The target is a glyoxalase family protein from Bacteroidota.

Target sequence: MQIKTLTPNLMVNNVAETIMYYNSILGFELVQTVPETPPYDWAMVSTDGLALMFQSVDSMKTEFKPLEQQATGGGLSFYLRVEGVEDLYEKLKGKVTVVNDLKESFYGMTEFSIQDLNGFVLTFAENLNPSVATESSKETEQN

Starting minibinder sequence: MSESEKFVAEQRKIAEEAFAKAKIPAKKKKQMKAIALEVIDSSETDNPEEQERFRDLLKIFLAILN

Co-folded model of the target and the binder:
């Protein structure tokens, strides 16, 4: 057996509103909905070969009984490697809920985090300074 | 007409005018318009802060059409 792909299926309060959010804020494009016309139970969106699915609370809780008492947005977060993280941060700040401002992590990643309209946390990260690790090694040798 | 109903009607008019002017493929236009109108029709609220947040979201969404 070989796993071929992983596509997150997010439980959301309103599928149409979530499509609008991910298209407007993050540039994900609509791929498919079920049903074809609103109101939607499910949708798929994609950007650059990455896909997400959204499923309404009622539809998802009907399909998966263990989720009956779950709120949207809990129990996981997403880590997204991107190009242009600084420009993305400037574009999004003031338009979305920022939960961690842009900063350099101890691994040398430049990253920030948001919380979407359903409570899901997304972190956007880029390696902007590969030569910073070389400079850090240099400082360690000075001791 | 209530304040919340006036709000929805205003947003619907803005969206329909934007989609009428849009020069994107007809299938994509129909899909994006259906999304916008569904969200607008479910956005009725008397809360001014919620109204303003929605105006901002819709403005960003419609700007993509250009």
């Amino acid at each position: 057996m070989q796993i071929k792909t992983l596509t997150p299926n997010l439980m959301v309060n309103n599928v149409a509103e979530t499509i609008m959010y991910y298209n407007s804020i993050l540039g994900f494009e609509l791929v498919q909905t079920v049903p074809e016309t609103p109101p939607y139970d499910w949708a798929m969106v994609s950007t650059d070969g990455l896909a997400l699915m959204f499923q309404s609370v009622d539809s998802m809780k009907t399909e998966f009984k263990p989720l009956e008492q779950q709120a949207t947005g809990g129990g996981l977060s997403f880590y997204l490697r991107v190009e242009g993280v600084e420009d993305l941060y400037e574009k999004l700040k003031g338009k979305v809920t920022v939960v961690n401002d842009l900063k350099e992590s101890f691994y040398g990643m430049t990253e920030f985090s948001i919380q979407d309209l359903n409570g899901f946390v997304l972190t956007f990260a880029e390696n902007l300074n590969p030569s910073v690790a070389t400079e850090s090694s240099k400082e360690t040798e000075q001791n | 007409m209530s304040e919340s109903e006036k709000f929805v009607a205003e947003q619907r008019k803005i969206a329909e005018e934007a989609f009428a002017k849009a020069k994107i493929p007809a299938k994509k236009k129909k899909q994006m318009k259906a999304i916008a109108l569904e969200v607008i029709d479910s956005s009725e609220t008397d809360n001014p802060e919620e109204q303003e947040r929605f105006r901002d979201l819709l403005k960003i969404f419609l700007a993509i059409l250009n």

The structures and binding effects described here may be plausible, but all are computed rather than measured.

## Round 1: V39D

Is the V39D variant predicted to be a better binder than the starting design, a worse one, or equivalent?

Prediction: A worse binder. Val39, on the binder's second helix, rests against the target's Ala16, Glu17 and Met20. With aspartate, the binder cannot be placed reliably, perhaps because a negative charge suits neither the nonpolar surface nor nearby Glu17.

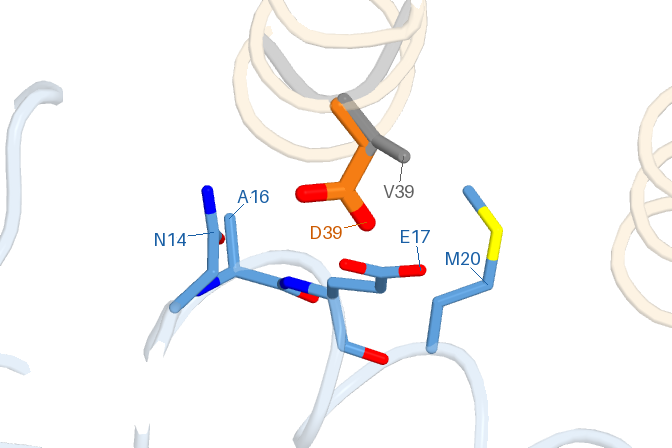
V39D overlaid on the earlier pose, with the old side chain gray, the new one orange, and target Asn14, Ala16, Glu17 and Met20 blue. Throughout, dashed lines are the polar contacts of just the one model drawn; the text follows the consensus of the predictions, so the two can differ.

## Round 2: S42Y and L57W

How should S42Y with L57W rank against the starting design in predicted binding?

Prediction: Below it. The binder's Ser42 only grazes target Asn14, while Leu57, on its third helix, lies against target Met20 and Tyr21. The variant has no dependable bound structure. Either large ring could crowd the interface.

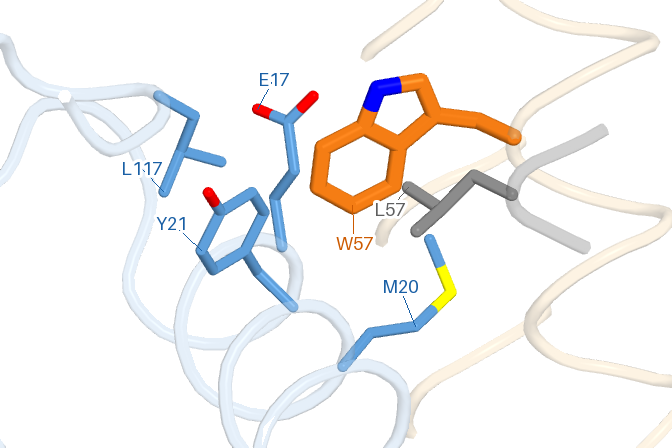
L57W beside target Glu17, Met20, Tyr21 and Leu117.

## Round 3: M32Y

A quick check on M32Y: gain, loss, or wash?

Prediction: Gain. The binder's Met32 has no lasting contact with the target. Tyrosine reaches target Leu30, packing against it and hydrogen bonding to its backbone, which probably gives the second helix another anchor. Binder Phe54 also picks up target Met20. M32Y is carried forward.

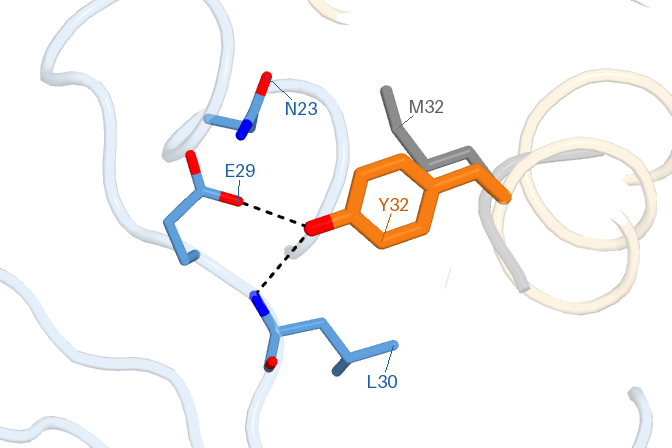
M32Y with target Asn23, Glu29 and Leu30.

## Round 4: E38H and L57Y

Do E38H and L57Y together affect modelled binding?

Prediction: They seem to, as binding weakens relative to the best design so far. Binder Glu38 touches target Ala16 and Pro38, and histidine trades Ala16 for target Pro39. Binder Leu57 now meets target Ser24 and Ile25, with a backbone hydrogen bond to Ser24. Tyrosine instead bonds to the backbone of target Lys95, which may not repay the lost packing, though either mutation could be responsible.

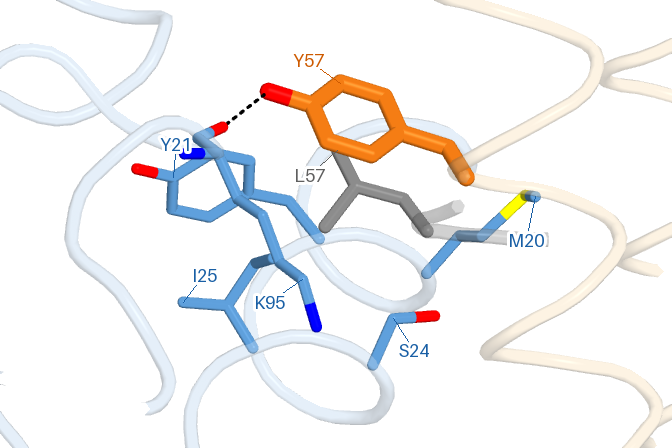
L57Y among target Met20, Tyr21, Ser24, Ile25 and Lys95.

## Round 5: L58M

Does L58M reduce the binder's predicted affinity?

Prediction: No, it leaves it about the same. Leucine and methionine both lean on target Met20, as suits two nonpolar side chains of similar size. Binder Phe54 loses its contact with Met20 at no evident cost. Leu58 stays.

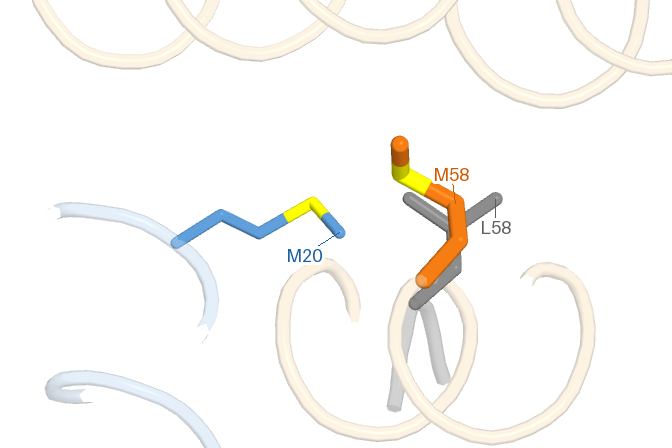
L58M next to target Met20.

## Round 6: R53H

True or false: the R53H variant is expected to bind less tightly than the best design so far?

Prediction: True, much less tightly. Binder Arg53 lies against target Lys95, and with histidine no convincing complex emerges. Since arginine and lysine are both positive, the useful feature may be arginine's reach, which histidine lacks.

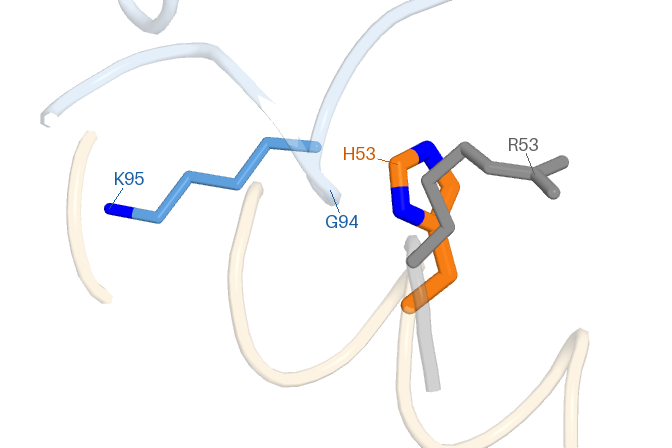
R53H near target Gly94 and Lys95.

## Round 7: V39M

Does V39M make a better, worse, or equivalent binder in the model?

Prediction: A far worse binder. Valine fits against target Ala16, Glu17 and Met20, whereas methionine leaves the binder's placement uncertain. Both are nonpolar, so the likely problem is too little room for a longer side chain.

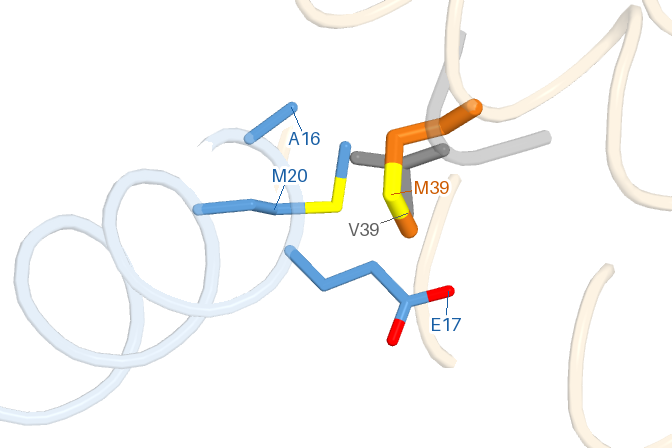
V39M with target Ala16, Glu17 and Met20.

## Round 8: E38L

Where should E38L rank against the best design so far?

Prediction: Far below it. Binder Glu38 sits against target Ala16 and Pro38, and the leucine variant yields no trustworthy bound arrangement. Leucine might seem suited to those nonpolar partners, so the contacts do not explain the drop.

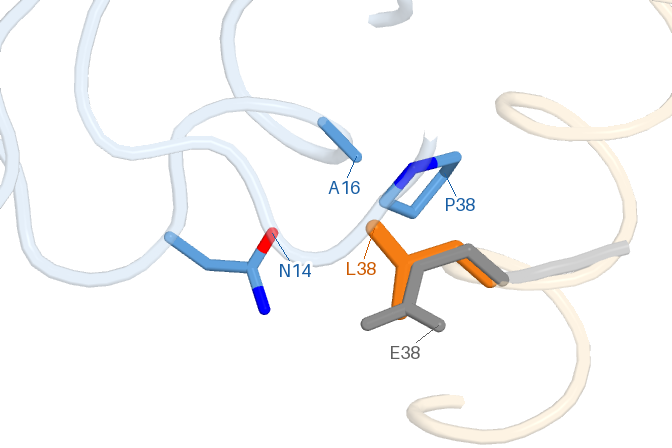
E38L overlaid on the earlier pose, with target Asn14, Ala16 and Pro38.

## Round 9: R53E

Is R53E a gain, a loss, or a wash?

Prediction: Loss. Glutamate could in principle attract target Lys95, which arginine touches, but it holds no stable target contact. Target Met20 also exchanges binder Phe54 for Leu57. As with histidine, the replacement may be too short.

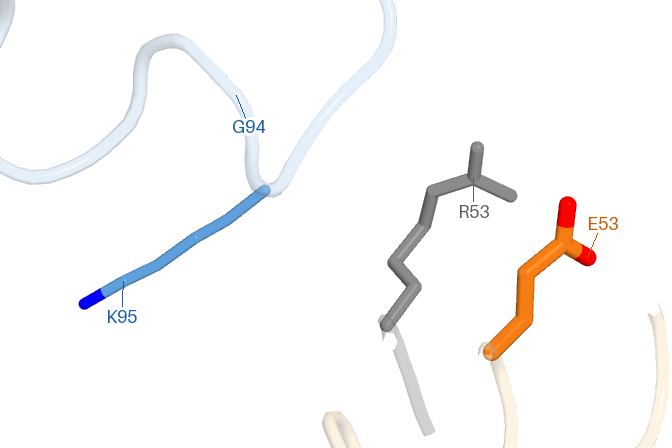
R53E near target Gly94 and Lys95.

## Round 10: V39M and F61N

Does pairing V39M with F61N affect predicted binding?

Prediction: It seems to, as binding weakens sharply. Binder Val39 meets target Ala16, Glu17 and Met20, and binder Phe61 covers target Met20 and Asn23. With both replaced, the binder has no reliable position. V39M alone already does comparable harm, so the cost of losing the aromatic ring is unclear.

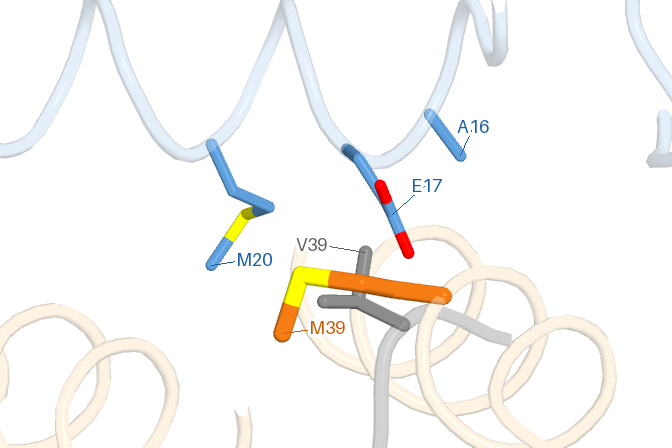
V39M beside target Ala16, Glu17 and Met20.

## Round 11: I64K

Does I64K lower the computed affinity?

Prediction: No, it raises it greatly. Ile64, near the end of the binder's third helix, only brushes target Asn23. Lysine packs against that residue and hydrogen bonds to its backbone. Its long chain and terminal amine appear to supply the reach and the donor that isoleucine lacks. I64K is kept alongside M32Y.

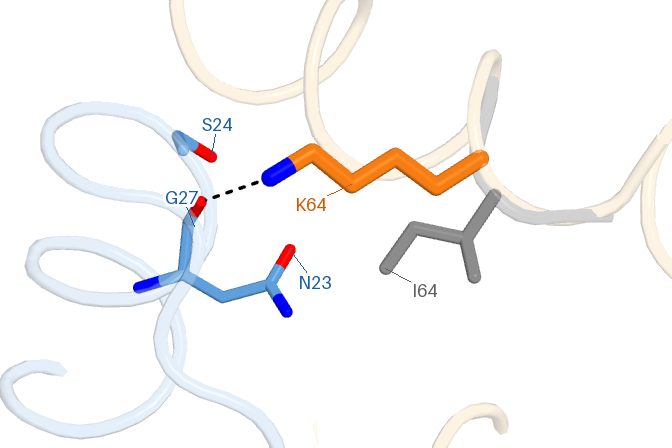
I64K with target Asn23, Ser24 and Gly27.

## Round 12: E38L

True or false: with binder Lys64 in place, E38L is predicted to loosen binding?

Prediction: True, the variant binds less tightly. Leucine keeps glutamate's contacts with target Ala16 and Pro38, but binder Arg53 and Leu57 stop packing against target Lys95 and Ser24, respectively. The cost may come from a shift felt on the binder's other contacting helix.

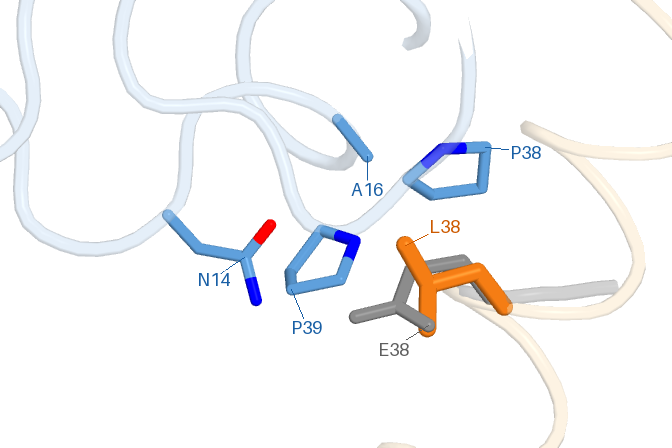
E38L among target Asn14, Ala16, Pro38 and Pro39.

## Round 13: I60H

Is the I60H variant modelled as a better, worse, or equivalent binder?

Prediction: A worse binder. Binder Ile60 touches target Ser24 and Lys95, while histidine retains only Ser24. Binder Lys64 also loses its hydrogen bond to target Asn23, suggesting that the ring disturbs its neighbor one helical turn away.

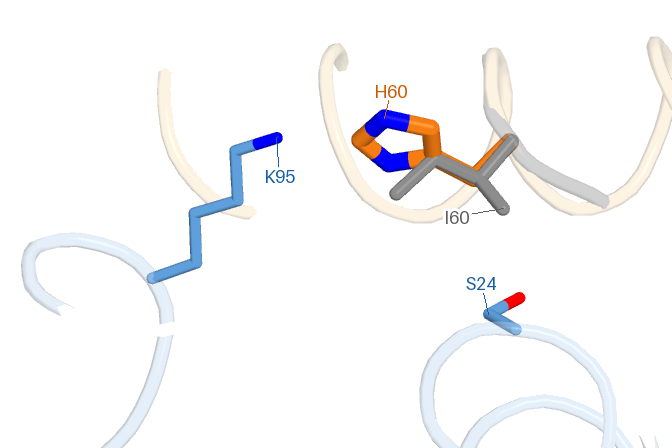
I60H with target Ser24 and Lys95.

## Round 14: Y32N

How should Y32N rank against the best design so far?

Prediction: Far below it. Binder Tyr32 now hydrogen bonds to target Glu29 as well as to the backbone of target Leu30, against which it also packs. Asparagine keeps none of this. It can form hydrogen bonds, but is probably too short to reach this strand.

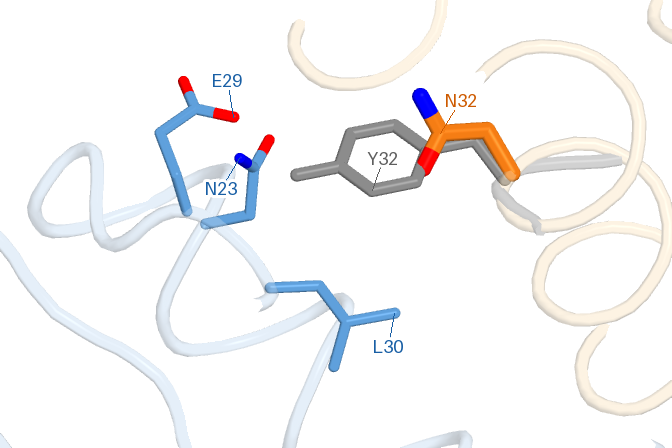
Y32N with target Asn23, Glu29 and Leu30.

## Round 15: A34E and F61S

A quick check on A34E with F61S: gain, loss, or wash?

Prediction: A large loss. Binder position 34 touches target Pro38 either way. Serine at 61 keeps target Met20 but swaps packing against Asn23 for a hydrogen bond to Ser24. Binder Arg53, Phe54 and Leu57 each lose an interaction too. Removing the broad ring is a plausible cause, though neither mutation is tested alone.

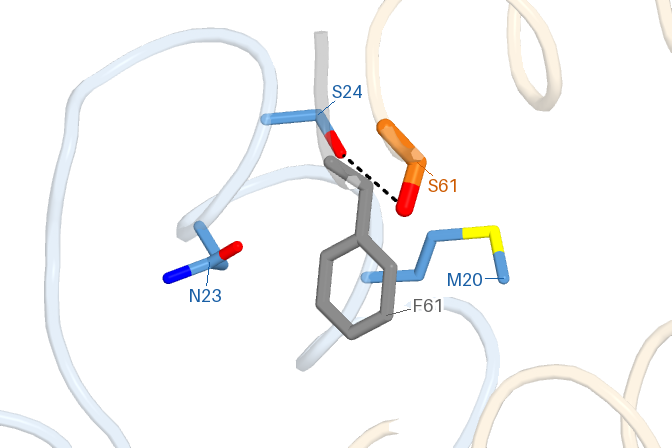
F61S beside target Met20, Asn23 and Ser24.

## Round 16: V39A and I60D

Do V39A and I60D together change modelled binding?

Prediction: They seem to, as binding improves greatly. Alanine keeps target Ala16 and Glu17 but gives up Met20, and aspartate only skims isoleucine's partners, target Ser24 and Lys95. Binder Ile35 gains target Met20 and Leu30, and binder Glu38 gains target Pro39, while binder Ala34, Arg53 and Phe54 lose contacts. A smaller residue at 39 may let the second helix settle closer, but the credit belongs to the pair. Both are carried forward.

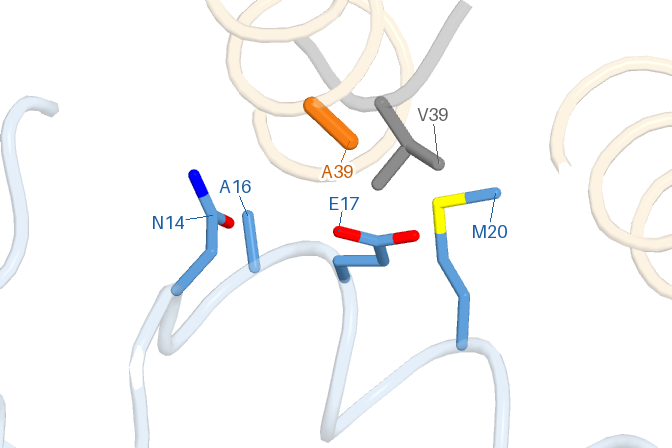
V39A with target Asn14, Ala16, Glu17 and Met20.

## Round 17: I35F and L57R

Does I35F with L57R reduce the expected affinity?

Prediction: Yes, severely. Phenylalanine keeps isoleucine's contacts with target Ala16, Ile19, Met20 and Tyr40 but loses Leu30. Arginine retains target Tyr21 and exchanges Glu17 and Met20 for Ser24. Despite new contacts elsewhere, target Glu29 loses its salt bridge to binder Lys28 and its hydrogen bond to binder Tyr32. Added bulk at either site may lever the binder off that strand.

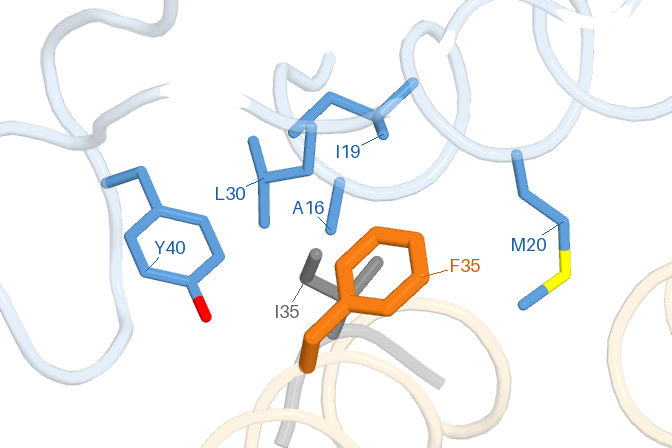
I35F among target Ala16, Ile19, Met20, Leu30 and Tyr40.

## Round 18: E38S and D60L

True or false: E38S with D60L is predicted to bind less tightly than the best design so far?

Prediction: False; binding is roughly equal. Binder Glu38 spans target Ala16, Pro38, Pro39 and Tyr40, whereas serine reaches only Pro38. Leucine at 60 firms up the faint contact with target Lys95. The effects may cancel, or both may be small. Neither mutation is kept.

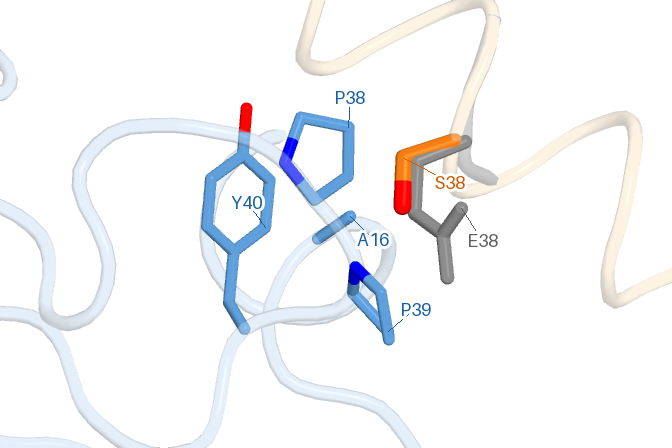
E38S with target Ala16, Pro38, Pro39 and Tyr40.

## Round 19: L57A

Is L57A expected to give a better, worse, or equivalent binder?

Prediction: A far worse binder. Leucine lies across target Glu17, Met20 and Tyr21, while alanine scarcely reaches Met20 and Ser24. Other contacts rearrange, with binder Ile35 losing target Met20 and binder Phe61 losing its backbone hydrogen bond to target Ser24. Alanine probably leaves this patch underfilled, and Leu57 stays.

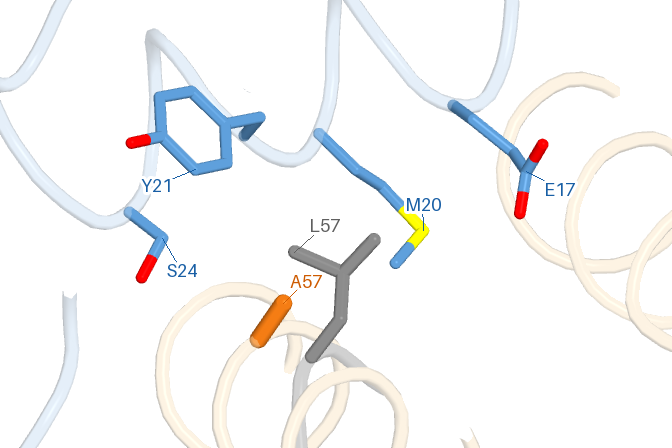
L57A beside target Glu17, Met20, Tyr21 and Ser24.

## What the predictions favor

The best design overall comes from round 16. It carries M32Y, V39A, I60D and I64K, and is predicted to bind far better than the start, with a confidently modelled interface.

Final sequence: MSESEKFVAEQRKIAEEAFAKAKIPAKKKKQYKAIALEAIDSSETDNPEEQERFRDLLKDFLAKLN

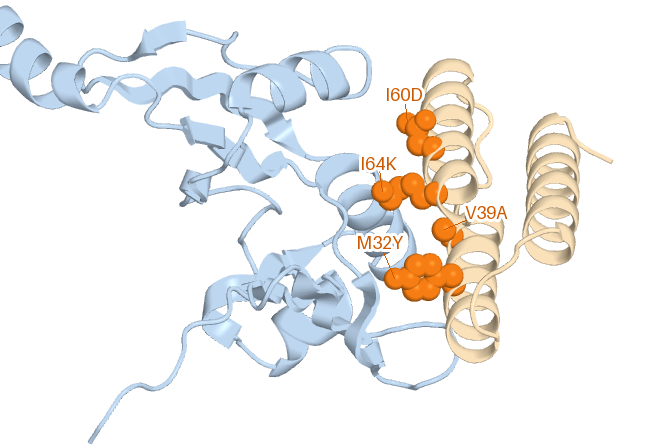
The final complex, with the target pale blue, the binder pale orange and side chains that differ from the start as orange spheres.

The predictions favor a nonpolar center around target Met20, supplied by binder Ile35, Leu57, Leu58 and Phe61, with methionine also tolerated at 58. Around it, they favor long side chains with polar ends. Binder Tyr32 and Lys28, supported by Gln31, hold the target strand at Glu29 and Leu30. Binder Lys64 reaches target Asn23 and Ser24, although its earlier hydrogen bond is absent from the final model. Binder Glu38 lies along the target loop from Pro38 to Tyr40.

Binder position 39 appears to need a small, uncharged residue, while 60 accepts isoleucine, aspartate or leucine in the combinations tried. The single mutations to avoid are aspartate or methionine at 39, asparagine at 32, leucine at 38, histidine or glutamate at 53, alanine at 57 and histidine at 60. Larger residues at 35 or 57 and small polar ones at 61 are also disfavored, though that evidence comes only from paired mutations.